# Designing a minibinder against a YciI family protein

The target is a YciI family protein from Alphaproteobacteria, or possibly one domain of it.

Target sequence: MYIITLTLTGLKSKAPDFIAAHNAWITQGFDDGVFVLVGGLKPQGGGVILAGGSDITSIEERVSEDPFVAEGIAIPHIQEVAPARTDPRLSFLSCASS

The binder is a 78-residue miniprotein.

Starting sequence: SNYLTEEDRELIEFAKRFFGFKYAPGDLAEVLKDDELREKARFLLRIAKKDLSPDSYFPRDIIKDELEELIEEVKAKQ

Predicted starting complex, target first:
């Protein structure tokens, strides 16, 4: 699984013009069965995405297509995690497909 | 001009629910009545209403902060 962080840059004021495209990209990630959670970082701005299933190359390609990343609004960081243990409600995170 | 359209009133109601501006429904109305600020406020609110989910996520916080800056700006004019 992958933990993807989106860190806001000095260009974050561009975000309103690209929110619709960013949301479409988020929706596509859920529809493809790759994204499992999206949330806001606290107390600072920025986002977190939890993603399952795919290899690192396909996750990197997907993240590069985020309009916020492409427009320099956010800088991505991708951390691969090998799950050692999960709650039963999250057992699908140990499998690339569910 | 110094009056609110029907859409402006709907955007204010949306903003109260979505952003939790518990002290400022009149403040946002003043932004929307201001000739210099209202188009920016309408733009931000239309985007939020159309394109943001009600869940807390960082684009929501960006728009909230920009709206709060407009509220501060209109208060400084008064």

The site on the target includes a helical stretch from Lys12 to Ile26, Phe68 from another helix, the strand residues Leu6, Leu8, Gly40 and Gly47, and the loop residues Lys42 and Gly46. The binder faces it with helices 3 and 4 and the loop between them. Nothing here is measured in a laboratory: the structures are computed, and each effect is judged by how a prediction model rates the interface.

Each mutant is made from the best design so far and compared with it.

## Helix 3 and the target's helix

What does L44A, in helix 3, do to the starting design?

Prediction: It is expected to hurt. The binder's Leu44 rests against the target's Pro16, and with alanine there the complex has no reliable modelled arrangement. A methyl group is probably too short to replace leucine's nonpolar contact. Leu44 stays.

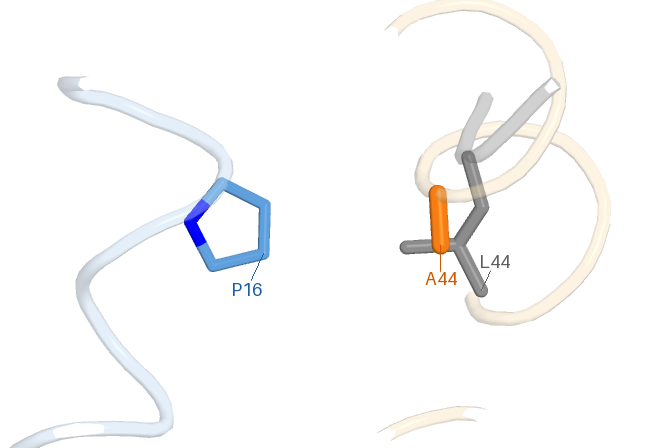
L44A is shown near the target's Pro16, with the old side chain gray, the new one orange and target residues blue, as in all the close-ups. Only one of the repeated predictions is pictured each time, with dashes for its possible hydrogen bonds; the discussion ignores those that don't recur across predictions.

How does D51N, further along helix 3, fare?

Prediction: This mutation is expected to hurt badly. The binder's Asp51 touches the target's Ala20, and its backbone hydrogen-bonds to the target's Asn23. The mutant cannot be placed on the target with confidence. Asparagine is almost the same shape as aspartate, and the contacts do not explain so large an effect. Asp51 stays.

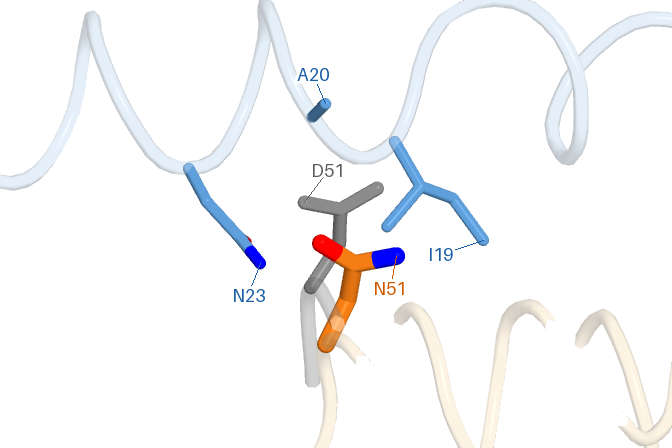
D51N is shown with the target's Ile19, Ala20 and Asn23.

What comes of F43H + I47V + P59E, spanning helices 3 and 4?

Prediction: Together they are expected to help. The binder's Phe43 lay against the target's Pro16, whereas the polar His43 hydrogen-bonds to the target's Asp17. Binder position 47 shifts from the target's Ile19 to Pro16, and position 59 still touches Ile19. The binder's Glu66 also comes to meet the target's Ser13. The new hydrogen bond may contribute, but no single mutation can be credited. All three are carried forward.

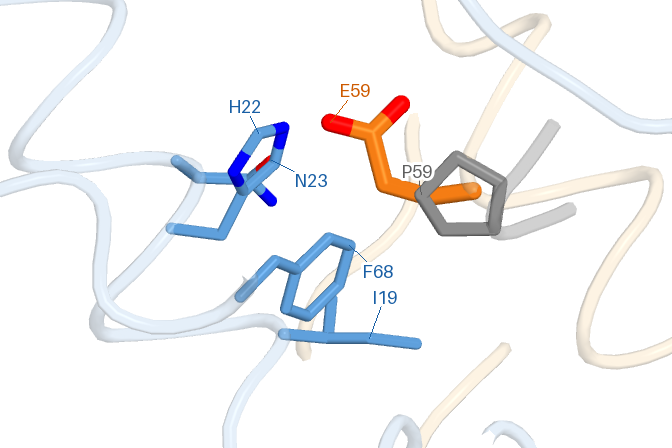
P59E is shown with the target's Ile19, His22, Asn23 and Phe68.

## Along helix 4

What is the effect of F58T, in helix 4?

Prediction: Threonine is expected to hurt. The binder's Phe58 lies against the target's Leu6, Leu8, Gly46, Gly47 and Phe68. Thr58 reaches only Leu8 and Gly46, hydrogen-bonding to the latter's backbone, and the binder's Ile63 loses the target's Ile19. The hydrogen bond apparently cannot repay the loss of a broad ring in this largely nonpolar pocket. Phe58 stays.

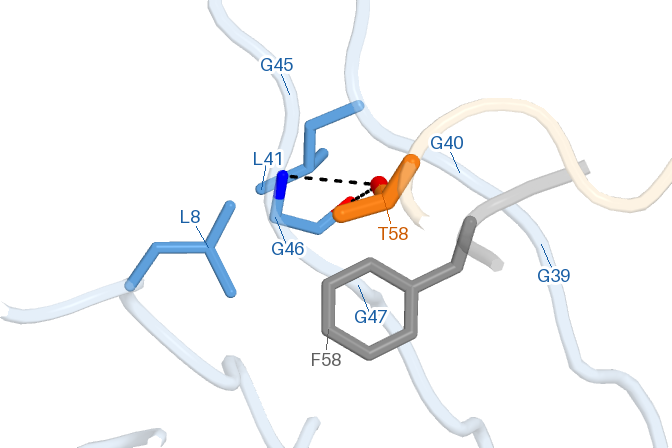
F58T is shown with the target's Leu8, Gly40, Gly46, Gly47 and neighbors.

Does E59Q, next door, make a difference?

Prediction: It is expected to be about neutral. The binder's Glu59 touches the target's Ile19. Gln59 keeps that contact, adds the target's His22 and Phe68, and hydrogen-bonds to its Asn23. The extra contacts bring no clear gain, and the negative charge seems dispensable. Glu59 is retained.

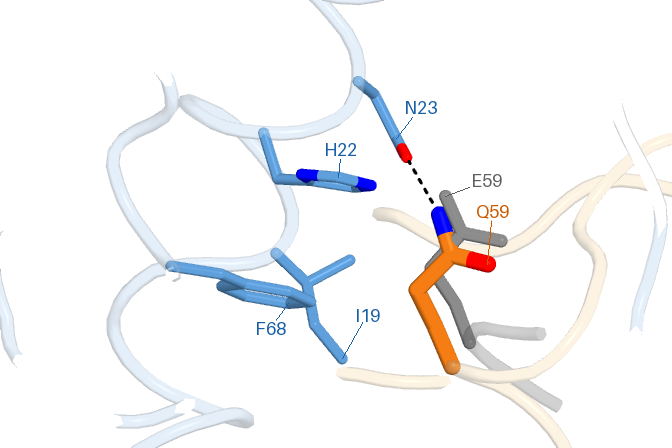
E59Q is shown with the target's Ile19, His22, Asn23 and Phe68.

How does H43N + F58Q + E69W compare?

Prediction: The combination is expected to hurt severely, and it yields no dependable model of the complex. Beforehand, the binder's His43 bonds to the target's Asp17, Phe58 fills the pocket, and Glu69 only grazes the target's Lys12. Losing the ring at 58 is a plausible cause, given F58T, but the mutations cannot be separated. None is kept.

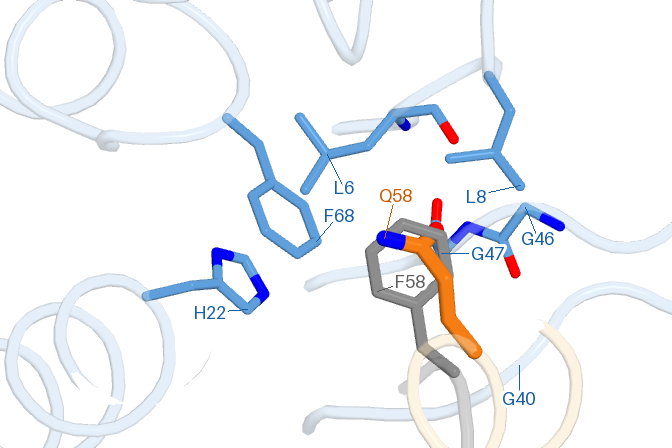
F58Q is shown with target residues including Leu6, Leu8, Gly46, Gly47 and Phe68.

What about E66L, later in helix 4?

Prediction: Leucine is expected to help. The binder's Glu66 touches the target's Ser13, while Leu66 covers both Ser13 and Pro16. A nonpolar side chain probably suits the exposed proline ring better than a carboxylate, which prefers to stay in water. This mutant becomes the best design so far.

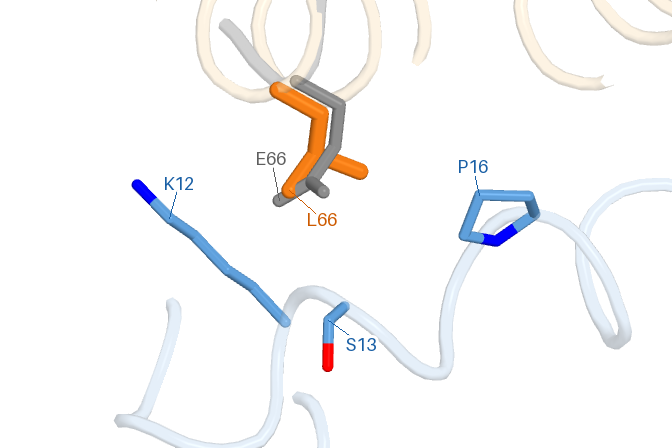
E66L is shown with the target's Lys12, Ser13 and Pro16.

## The connecting loop and its flanking helices

What happens with S56Q, in the loop?

Prediction: It is expected to help greatly. The binder's Ser56 has no lasting contact with the target, but Gln56 hydrogen-bonds to the target's Asn23. Glutamine's longer side chain likely bridges a gap that serine cannot, and its amide can both donate and accept hydrogen bonds. Gln56 is carried forward.

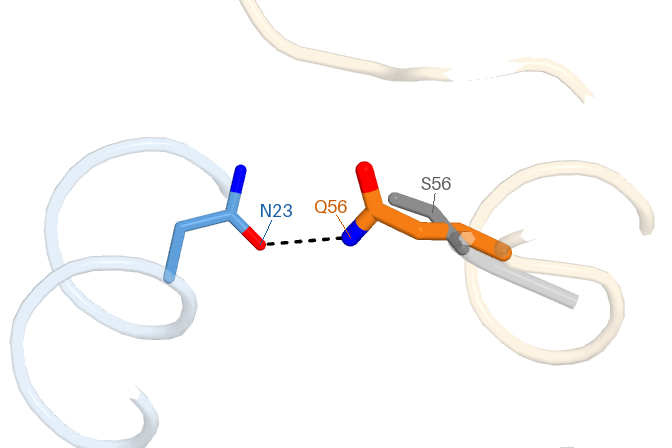
S56Q is shown with the target's Asn23.

How does the design respond to F58W?

Prediction: Little change is expected. The binder's Trp58 meets the same target residues as Phe58: Leu6, Leu8, Gly46, Gly47 and Phe68. Elsewhere, the binder's Ile62 loses the target's Phe68, and its Asp65 loses a salt bridge to the target's Lys12. The pocket seems to accept either aromatic ring, with no reward for extra size. Phe58 remains.

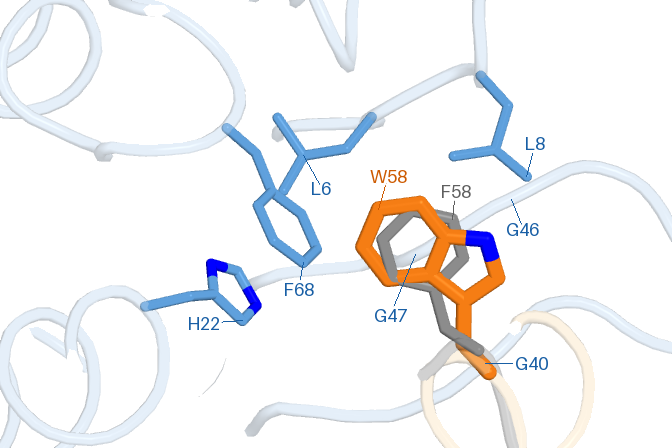
F58W is shown with target residues including Leu6, Leu8, Gly46, Gly47 and Phe68.

What does V47K do in helix 3?

Prediction: The mutation is expected to hurt. In the best design so far, the binder's Val47 touches both Pro16 and Ile19 of the target, and Lys47 keeps only Pro16. A flexible, charged side chain probably covers this nonpolar patch less well than a compact, branched one. Val47 stays.

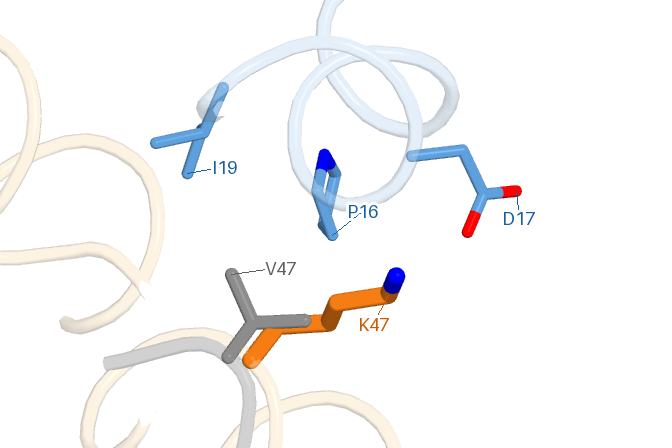
V47K is shown with the target's Pro16, Asp17 and Ile19.

What follows from Q56S + Y57E + E59P, where the loop enters helix 4?

Prediction: This set is expected to hurt. Ser56 only brushes the target's Asn23, to which the binder's Gln56 was hydrogen-bonded. The binder's Tyr57 leaned on the target's Lys42, and Glu57 forms a salt bridge there and touches the target's Gly39. The binder's Glu59, by now hydrogen-bonded to the target's His22, gives way to a proline against Ile19. Undoing S56Q probably accounts for some of the loss, though the other mutations' shares are unknown. The set is dropped.

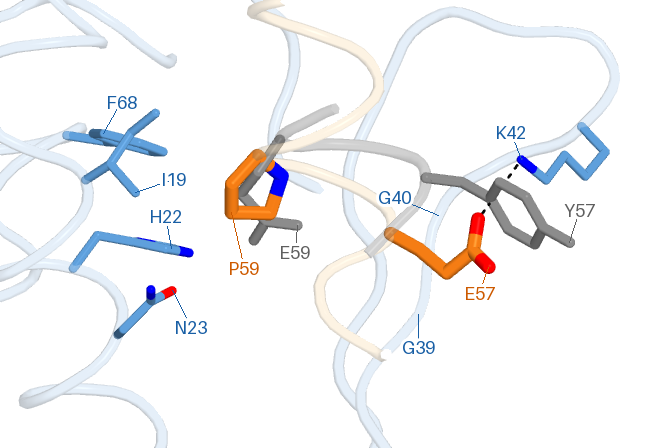
E59P + Y57E is shown with target residues including Ile19, His22, Gly39 and Lys42.

Does L52V, in the loop, matter?

Prediction: No real effect is expected. Leucine and valine at binder position 52 both touch the target's Ile19, so the shorter nonpolar side chain appears sufficient. With nothing gained, Leu52 is retained.

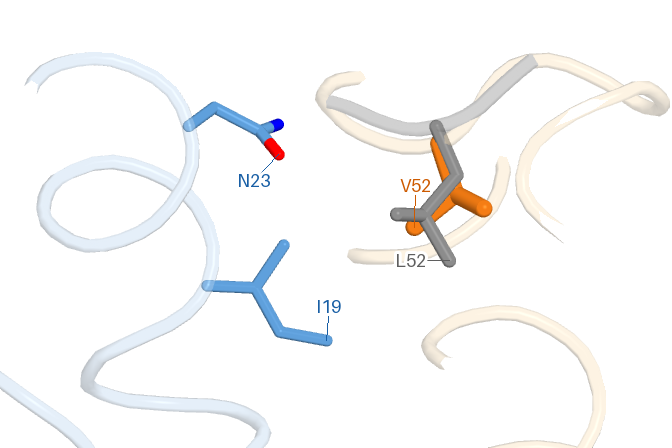
L52V is shown with the target's Ile19 and Asn23.

How does D51I fare, just before the loop?

Prediction: Isoleucine is expected to hurt. The binder's Ile51 touches the target's Ala20, but the backbone hydrogen bond that Asp51 made to the target's Asn23 is gone. Branching close to the backbone may disturb the end of helix 3 enough to break that bond. Asp51 stays.

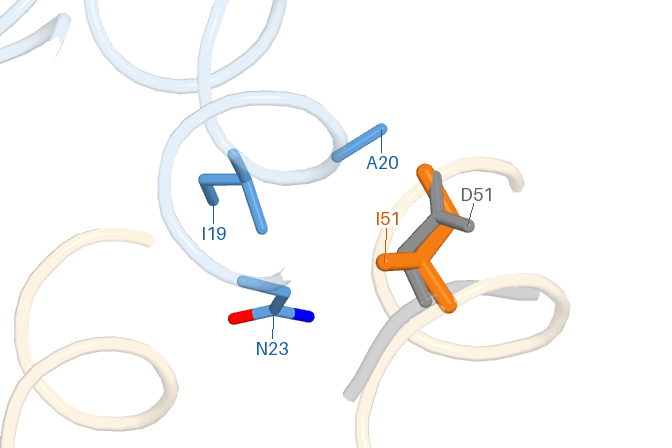
D51I is shown with the target's Ile19, Ala20 and Asn23.

## Around the target's Leu8, Lys12 and Asn23

What is the effect of D65M, in helix 4?

Prediction: The design is expected to do about as well as before. The binder's Asp65 forms a salt bridge with the target's Lys12, and Met65 lies against the same lysine. Lysine offers a hydrocarbon stem as well as a charged tip, so one kind of contact may substitute for the other. Asp65 remains.

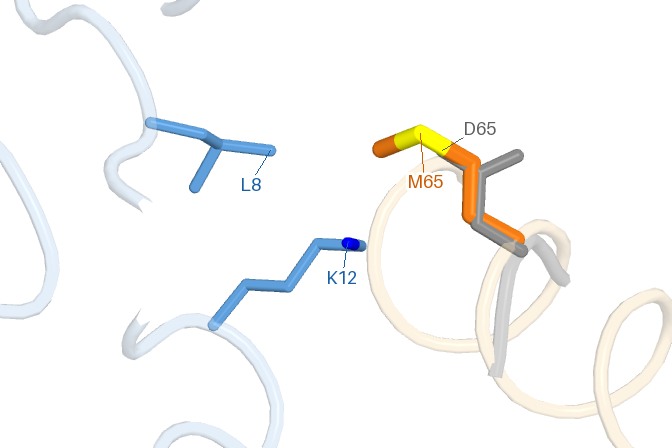
D65M is shown with the target's Leu8 and Lys12.

And I62Y, a turn earlier in that helix?

Prediction: Tyrosine is expected to hurt a great deal. The binder's Ile62 sits among the target's Leu8, Ala15 and Phe68. Tyr62 keeps these, adds the target's Lys12 and Ile73, and hydrogen-bonds to the Ile73 backbone. The binder's Phe58 and Asp65 gain contacts with the target's Thr7 and Lys12 respectively, but its His43 loses the bond to the target's Asp17. The bulky ring may shift the whole binder, so that more contacts make a poorer fit. Ile62 stays.

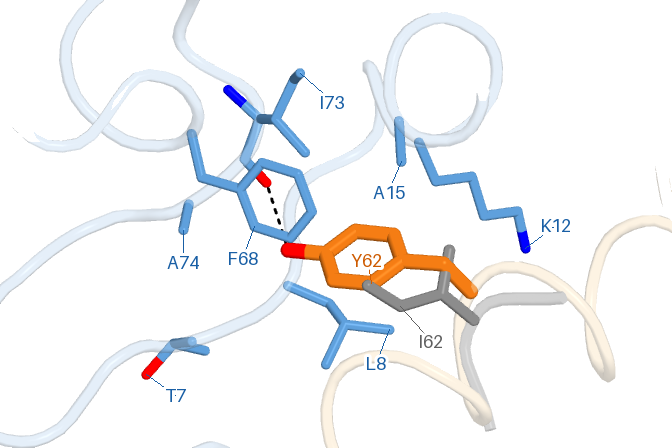
I62Y is shown with target residues including Leu8, Lys12, Ala15, Phe68 and Ile73.

What does Q56T do in the loop?

Prediction: It is expected to hurt sharply. The binder's Thr56 scarcely reaches the target's Asn23, so Gln56's hydrogen bond is lost, as is the salt bridge from the binder's Asp65 to the target's Lys12. The binder's Tyr57 gains a contact with the target's Gly40 and a hydrogen bond to Lys42, and its Glu59 meets the target's Ile19, but these do not compensate. Like serine, threonine seems too short. Gln56 stays.

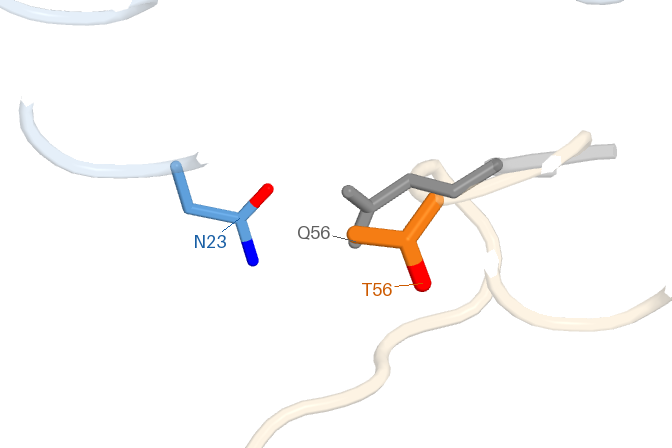
Q56T is shown with the target's Asn23.

How does D51H compare?

Prediction: Histidine is expected neither to help nor to hurt. The binder's His51 preserves the backbone hydrogen bond to the target's Asn23 and adds contact with its Ala20. Together with D51I, this suggests that the bond matters more than a negative charge, although why asparagine fared so poorly in the starting design is still unexplained. Asp51 is retained.

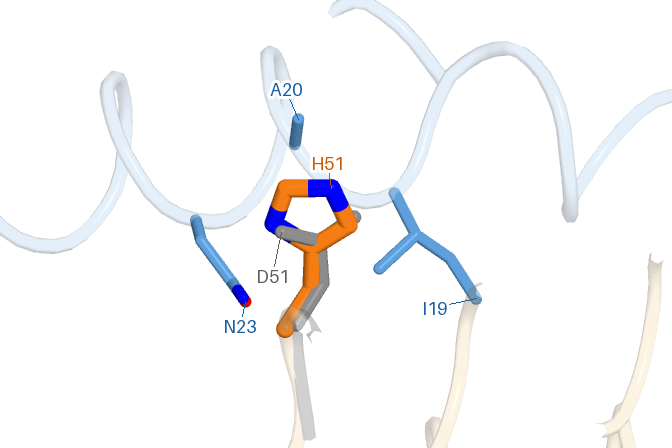
D51H is shown with the target's Ile19, Ala20 and Asn23.

What comes of I62V, in helix 4?

Prediction: Valine is expected to hurt. The binder's Val62 still touches the target's Leu8 but no longer reaches Ala15 or Phe68. Being one carbon shorter than isoleucine, it probably leaves this nonpolar hollow underfilled. Ile62 stays.

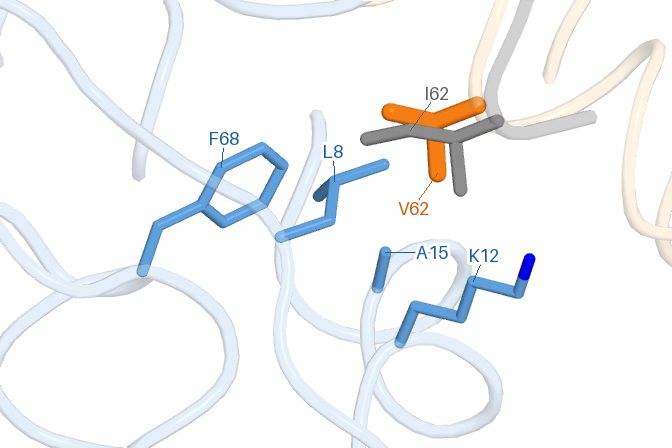
I62V is shown with the target's Leu8, Lys12, Ala15 and Phe68.

What about I62Q at the same position?

Prediction: Glutamine is expected to hurt heavily. Like valine, the binder's Gln62 keeps only the target's Leu8, and the salt bridge between the binder's Asp65 and the target's Lys12 also disappears. A polar amide with no hydrogen-bonding partner in nonpolar surroundings may explain the larger penalty. Ile62 stays.

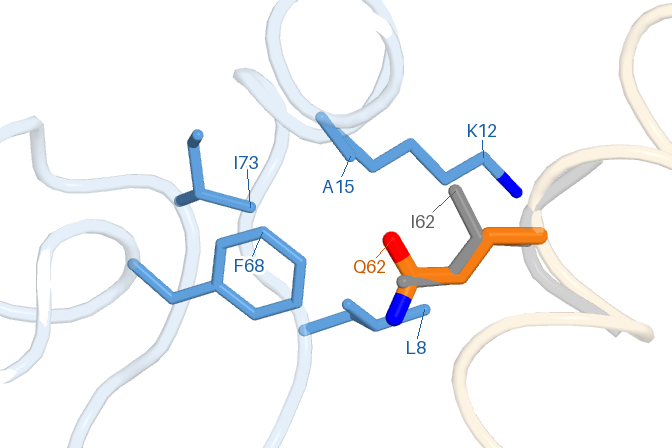
I62Q is shown with the target's Leu8, Lys12, Ala15, Phe68 and Ile73.

## The resulting interface

The best design overall carries F43H + I47V + S56Q + P59E + E66L. It is predicted to be far better than the starting design, and its interface is modelled with confidence.

Final sequence: SNYLTEEDRELIEFAKRFFGFKYAPGDLAEVLKDDELREKARHLLRVAKKDLSPDQYFERDIIKDLLEELIEEVKAKQ

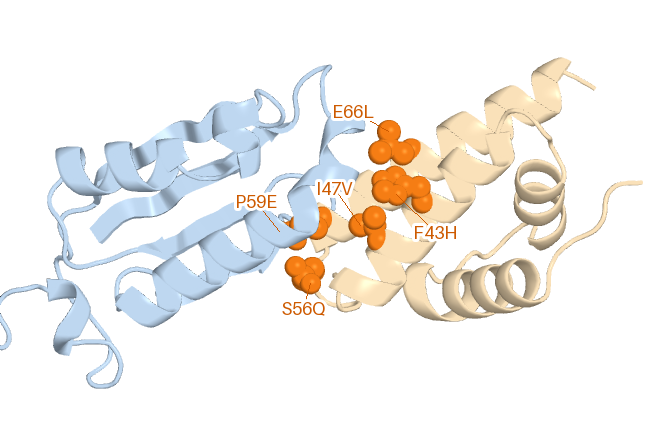
The whole final complex is shown with the target pale blue, the binder pale orange and the side chains that differ from the start as orange spheres.

The predictions favor a closely fitted nonpolar core. Binder position 58 wants an aromatic ring, phenylalanine or tryptophan, against the target's Leu6, Leu8, Gly46, Gly47 and Phe68. Position 62 does best with isoleucine among the target's Leu8, Ala15 and Phe68. The binder's Leu44, Val47, Leu52, Ile63 and Leu66 cover the target's Pro16 and Ile19, with valine also acceptable at 52.

Beside that core, the predictions favor hydrogen bonds to the target's Asn23, both from glutamine at binder position 56 and from the backbone at 51, where aspartate or histidine serves. The binder's His43 bonds to the target's Asp17, though its separate worth is untested. Charge looks optional at binder positions 59 and 65, which tolerate glutamine and methionine respectively.

The changes to avoid, by these predictions, are alanine at binder position 44, lysine at 47, asparagine or isoleucine at 51, a short side chain at 56, loss of the ring at 58, and a smaller, bulkier or polar replacement at 62.